Client: The target is the flagellar biosynthesis repressor FlbT from Alphaproteobacteria: MALVIDLKAGERVIIGEAVVTNGAQRTTLSIEGDVPILREKDILRPEDATTPCKRLYLAVQIMYVTGKASPLHEPYFQLAREIQLAAPSTVPLILEVNRNIIAGSYYRALKAAKRLVDYEAELTGHV

The starting minibinder is: MKLTKKEKELLEKLRKAFEKDAKENPEKYGSSKALIEIYKKAFELVEKAPNARTALKVFEIIFK

A model of the two together, with the target as the first chain:
């Protein structure tokens, strides 16, 4: 499976163990492989994770970039339970995140967590 | 994957920065403290993680 990313001039992306800086012109990359790929601007920081779903996303992001989830399961599921109790309509999306974490599919787990963050924004009127 | 001596020193620097930040600014990590615990466990395991260098790069961006 290939991941397609668009990079603006000078934009930095982490690809596996490397930091890649784009040149002077916008470019599109297609990347094949199972390495973590994260544009620097897409790295969520603790101070920006201001909602419960953003904090859950950050936990999954850590699993993705480290490639290891099992030591993080307990605090992750604590976050997930808190969200489900506060907003039961999130249960289907959280189950999808959970399934992907259990399967070791951390990129897919992160994508599902992004959908959860977007859903939370819809519930609260944020975009 | 094996971190170099310099990379291990950087990791320890970043761990100390995180610990200070979490102690001084716990509200940044949410009311449940789960995120603080996630980072604590992550720092303990980075050296042995499959993507140790990737994680180190991300943590440097977050905590530097």
């Amino acid at each position: 499976m290939a991941l397609v990313i668009d990079l603006k001039a000078g934009e930095r992306v982490i690809i596996g163990e490397a930091v890649v800086t784009n040149g002077a012109q916008r470019t599109t990359l297609s990347i094949e492989g199972d390495v973590p790929i994260l544009r620097e601007k897409d790295i969520l920081r603790p101070e920006d994770a201001t909602t419960p779903c953003k904090r859950l996303y950050l936990a999954v992001q850590i699993m993705y970039v480290t490639g290891k989830a099992s030591p993080l399961h307990e605090p992750y599921f604590q976050l997930a339970r808190e969200i489900q109790l506060a907003a039961p309509s999130t249960v289907p999306l959280i189950l999808e995140v959970n399934r992907n974490i259990i399967a070791g599919s951390y990129y897919r787990a992160l994508k599902a967590a992004k959908r959860l963050v977007d859903y939370e924004a819809e519930l609260t009127g944020h975009v | 994957m094996k971190l170099t001596k310099k990379e291990k020193e950087l990791l320890e620097k970043l761990r100390k920065a995180f610990e200070k930040d979490a102690k001084e600014n716990p509200e940044k990590y949410g009311s449940s403290k789960a995120l603080i615990e996630i980072y604590k466990k992550a720092f303990e395991l980075v050296e042995k993680a499959p993507n140790a260098r990737t994680a180190l790069k991300v943590f440097e961006i977050i905590f530097k």

Consultant: Every structure and change in binding discussed here is computed, not measured.

Client: What do I38->L and A49->G do to the binder?

Consultant: They enhance predicted binding, and this mutant becomes the template. Binder L38, in helix 2, keeps isoleucine's contacts with target A59, L72 and P75 and adds I62 and Y76. In the binder's loop, G49 only grazes target T66, where alanine rested. Leucine may fit this hydrophobic patch better, but neither mutation is isolated.

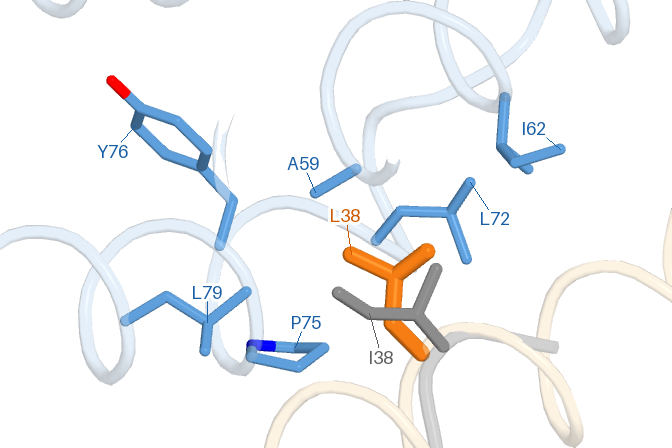
I38->L, old side chain gray and new orange, with target A59, I62, L72, P75 and Y76 in blue. Each close-up shows one of several predicted models, with close polar atoms joined by dashes; the description keeps to bonds found in a majority of the models.

Client: Would A55->L with F59->Y make a stronger or weaker binder?

Consultant: Far weaker, by prediction. In the template, these helix 3 residues touch target V65 and I62 respectively. The mutant cannot be placed reliably, so crowding by the larger side chains is only a guess.

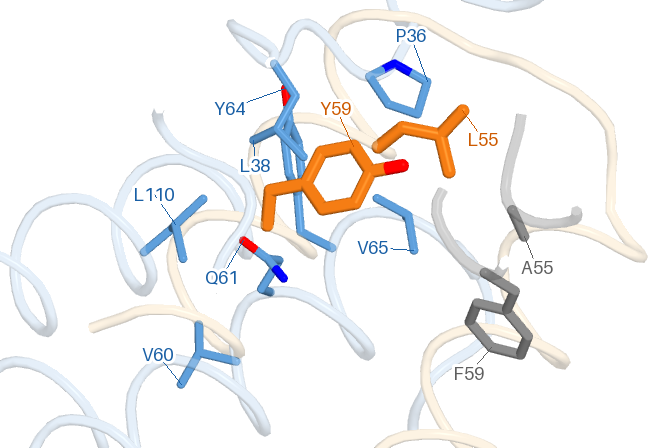
A55->L and F59->Y, overlaid on the template's pose, near target P36, Q61, Y64 and V65.

Client: How does N51->Y alter the interaction?

Consultant: Predicted binding is about the same, so the template stays. The binder's loop asparagine touches target P36. Tyrosine adds target D34, V35, V65 and G67, with a hydrogen bond to the D34 backbone, yet these extra contacts bring no clear gain.

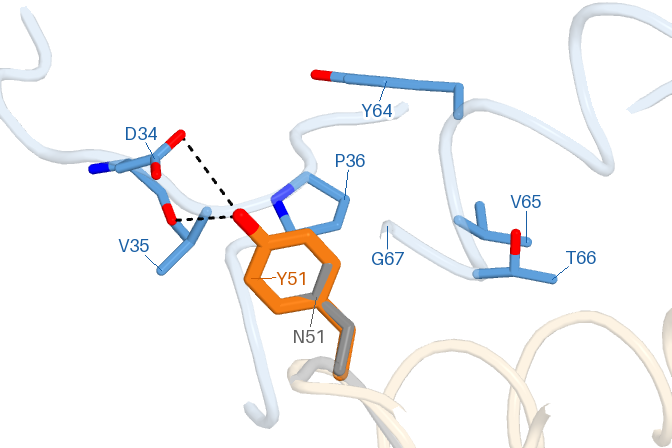
N51->Y beside target D34, V35, P36, V65 and G67.

Client: Explain what A34->L and L38->I do to binding.

Consultant: They are predicted to impair it. Binder L34 adds target P75 to alanine's contacts with Q78 and L79, but binder I38 loses target I62, L72 and Y76. The hydrogen bond from binder S32 to target E82 also disappears. This fits a preference for leucine at 38, though either mutation could be responsible.

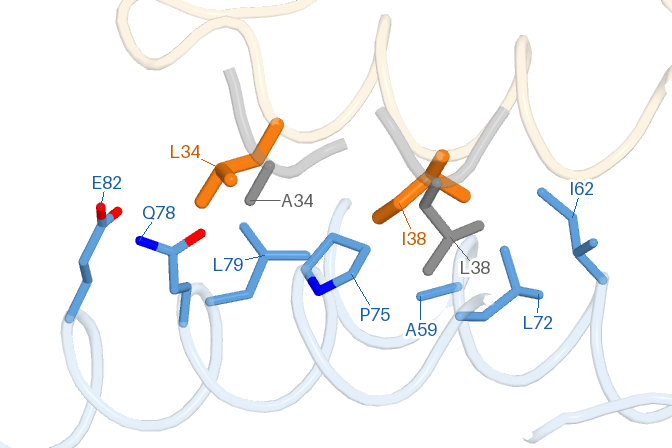
A34->L and L38->I with target I62, L72, P75, Q78 and L79.

Client: Is a mutant with A34->G and N51->Y stronger or weaker?

Consultant: Weaker, in the model. Binder Y51 again bonds to the backbone of target D34, while binder G34 gives up target Q78 and L79 and just brushes P75. Since N51->Y alone is neutral, glycine is the likelier cause, perhaps through lost packing or a less stable helix.

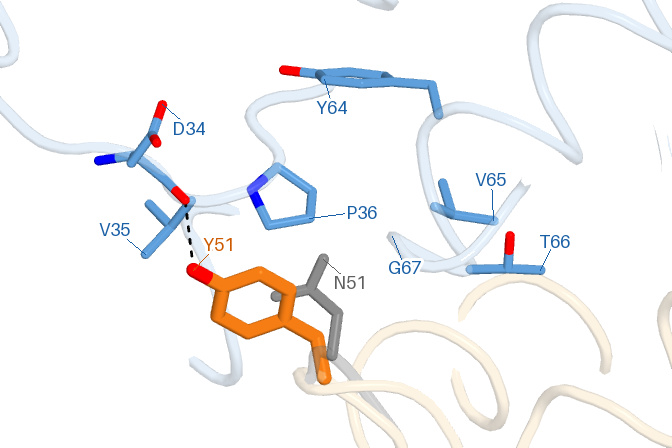
N51->Y near target D34, V35 and P36.

Client: State how P50->S alters the interaction.

Consultant: It leaves the computed strength essentially unaltered and is not kept. The binder's loop proline lies against target K68, which serine scarcely reaches. Contacts gained elsewhere, including binder F63 with target P46, may compensate.

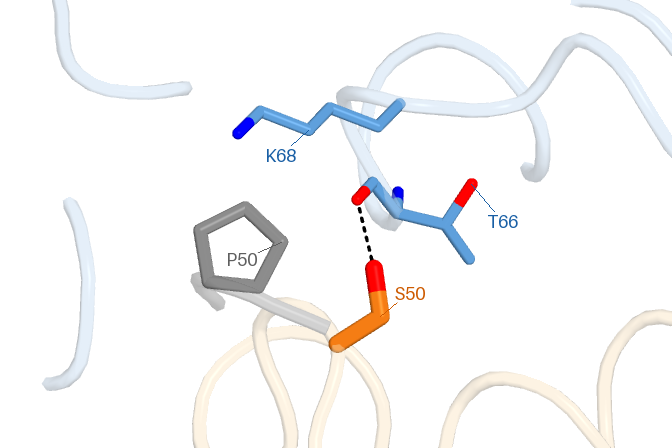
P50->S near target T66 and K68, with the template overlaid on the mutant's pose.

Client: What do A34->T and L38->R do to binding?

Consultant: They severely impair predicted binding, leaving no dependable pose. Template A34 touches target Q78 and L79, and template L38 sits in the hydrophobic patch. Burying arginine's charge there is plausibly costly, although threonine, a poor helix former, may contribute.

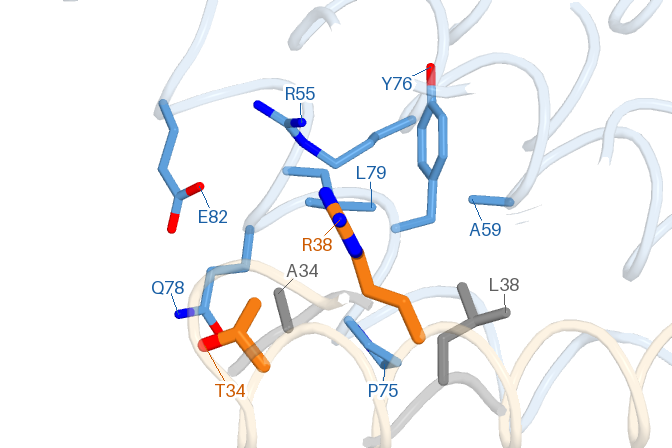
A34->T and L38->R, overlaid on the template's pose, near target A59, P75, Y76 and L79.

Client: With N51->V, would you call the binder stronger or weaker?

Consultant: Weaker, as modelled. Valine loses asparagine's contact with target P36 and hardly meets T66, while neighboring binder P50 loses target K68. A side chain that branches so near the backbone may suit this loop poorly.

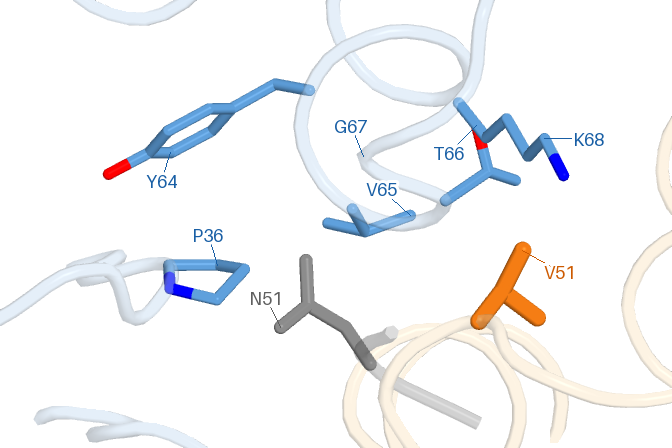
N51->V with target P36, T66 and K68.

Client: How does V58->Y change the interaction?

Consultant: The predicted interaction is enhanced, making this the template. In binder helix 3, tyrosine keeps valine's contacts with target I43 and V65, reaches target L38, Q61 and I62, and hydrogen-bonds to Q61. The ring probably fills space that valine leaves empty while offering glutamine a polar partner.

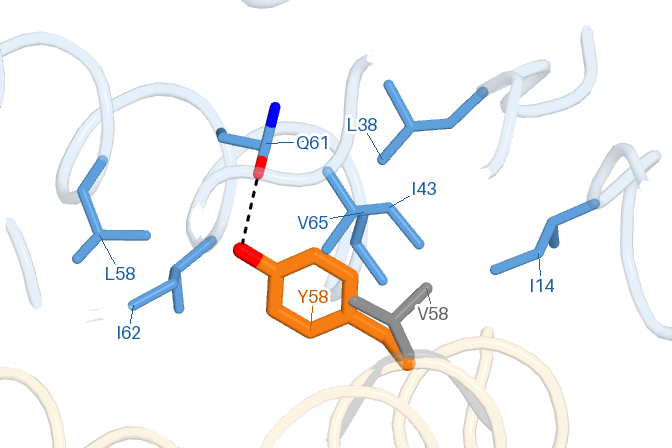
V58->Y among target L38, I43, Q61, I62 and V65.

Client: Explain what L38->Y does to the binder.

Consultant: It is expected to impair binding. Tyrosine retains all of leucine's partners, adds target M63 and hydrogen-bonds to the backbone of target A59, while binder A34 loses target Q78. The contacts do not readily explain the decline; the ring may be too bulky or polar here.

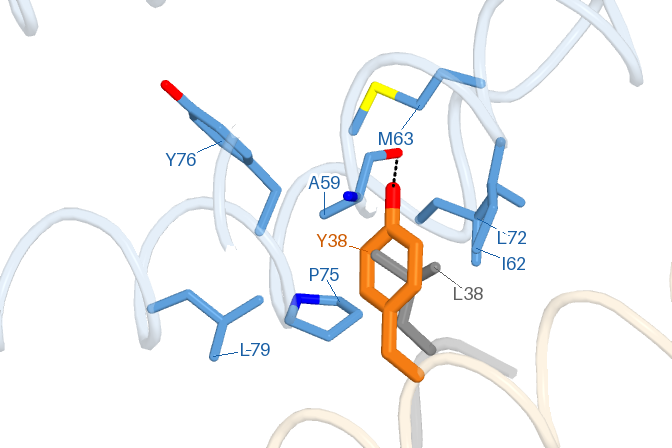
L38->Y among target A59, I62, M63, L72 and Y76.

Client: Would N51->Y with I62->T give a stronger or weaker binder?

Consultant: Stronger, by prediction, and both enter the template. Binder Y51 trades a hydrogen bond to the target's V65 backbone for one to its D34 backbone, and touches V35, P36 and G67 instead of T66. Binder position 62 shifts from target I43 and P46 to R45. N51->Y is neutral on the earlier template, so the gain could come from threonine or from the new combination.

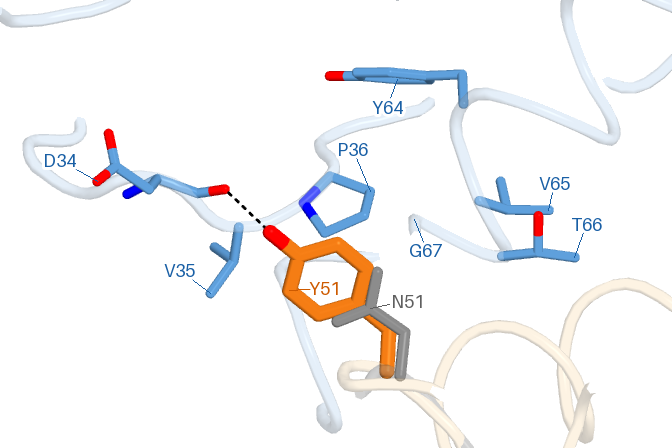
N51->Y alongside target D34, V35, P36 and G67.

Client: How do M1->S and A55->L alter the interaction?

Consultant: The modelled interaction is greatly diminished, with no trustworthy placement. Template M1 touches target E17, and template A55 grazes target V65 and T66. Both mutants carrying A55->L fare very poorly, suggesting limited room, though each carries another mutation.

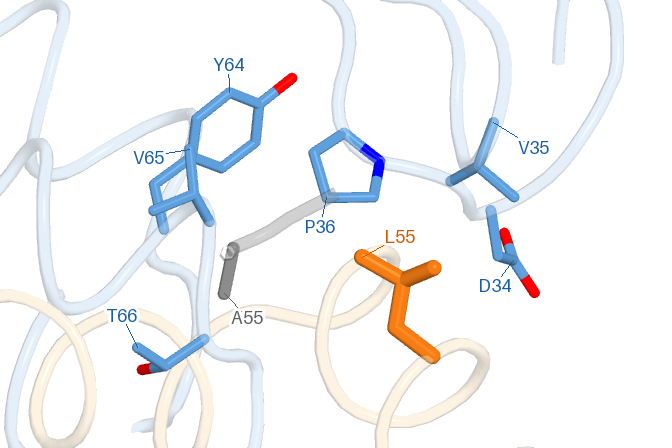
A55->L, overlaid on the template's pose, near target P36, V65 and T66.

Client: What do S32->K and K48->D do to binding?

Consultant: They sharply impair predicted binding, and the pose is uncertain. In the template, loop residue S32 hydrogen-bonds to target E82, while helix 2 residue K48 has no steady partner. Lysine may be too long to replace serine despite its complementary charge, or aspartate may unsettle the helix.

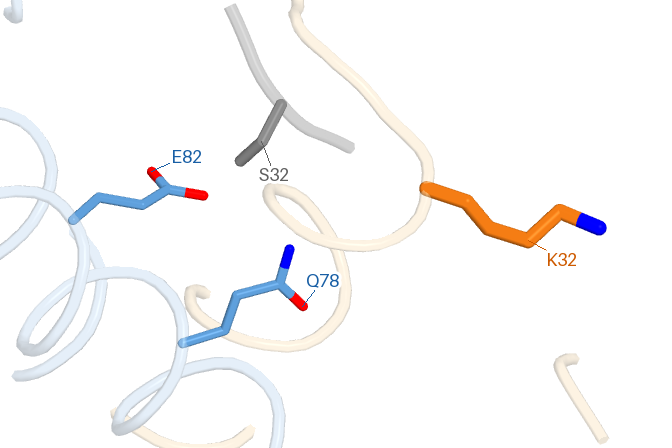
S32->K, overlaid on the template's pose, near target Q78 and E82.

Client: Is the binder stronger or weaker with G49->M and Y58->L?

Consultant: Much weaker, as computed, with no convincing bound arrangement. Leucine cannot reproduce tyrosine's reach or its hydrogen bond to target Q61. Methionine also adds bulk where glycine skims target T66, so the cause is unresolved.

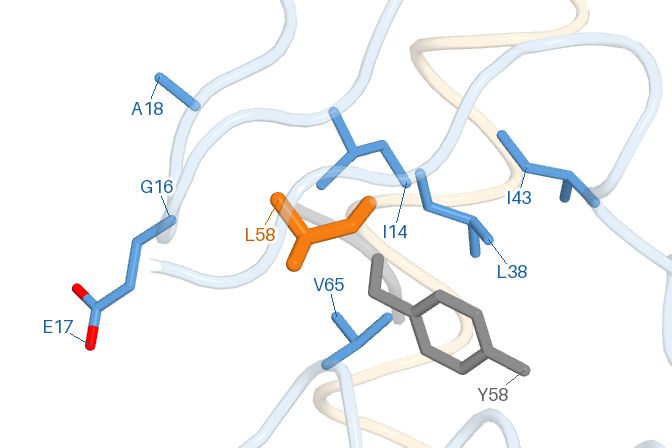
Y58->L with target I14, L38, I43 and V65.

Client: State how L35->A alters the interaction.

Consultant: The predicted interaction is greatly diminished. Binder L35, in helix 2, rests against target R55 and L79, which alanine hardly reaches. Binder S32 also loses its bond to target E82, and binder A42 its contact with target L72. Leucine's nonpolar bulk therefore seems to seat this helix.

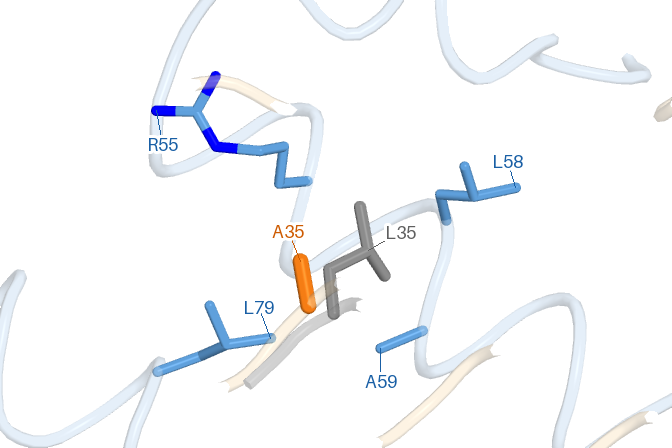
L35->A beside target R55, L58, A59 and L79.

Client: Explain what G30->D and L38->W do to binding.

Consultant: They are predicted to impair it heavily, and no reliable pose emerges. Tryptophan may overfill leucine's place between target A59 and Y76. Aspartate could also strain the binder loop where glycine lightly touches target R55.

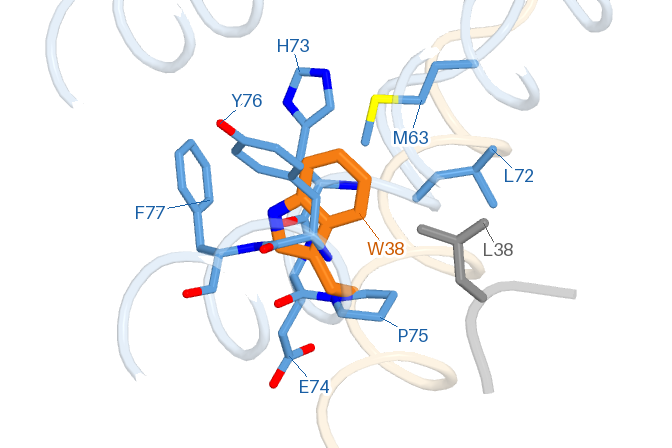
L38->W, overlaid on the template's pose, near target M63, L72, P75 and Y76.

Client: Which design is best overall?

Consultant: The template carrying I38->L, A49->G, N51->Y, V58->Y and I62->T, predicted to bind far better than the start: MKLTKKEKELLEKLRKAFEKDAKENPEKYGSSKALIELYKKAFELVEKGPYARTALKYFEITFK

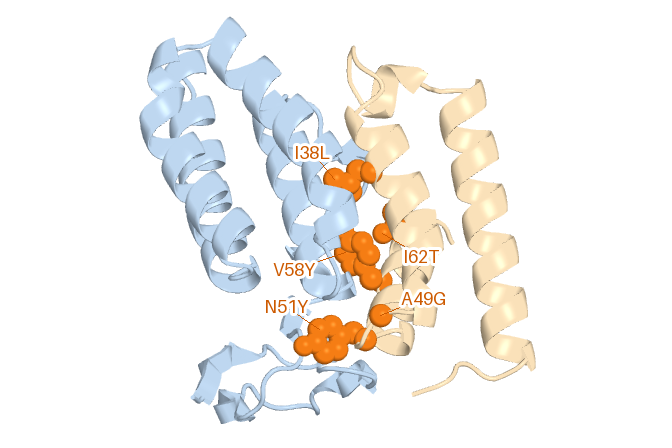
The final complex, target pale blue and binder pale orange, with side chains that differ from the start as orange spheres.

Client: What does this target want from a binder?

Consultant: The predictions favor leucines at binder 35, against target R55 and L79, and at binder 38, among target A59, I62, L72, P75 and Y76. At binder 58 they favor tyrosine, combining hydrophobic packing with a hydrogen bond to target Q61. Single mutations support all three choices.

With less certainty, they favor binder S32 as a short hydrogen-bonding partner for target E82, alanines at binder 34 and 55, and binder Y51 together with T62. They disfavor alanine at binder 35, valine at 51, tyrosine at 38, and probably other bulky or charged residues there. Fit appears to matter more than extra contacts alone.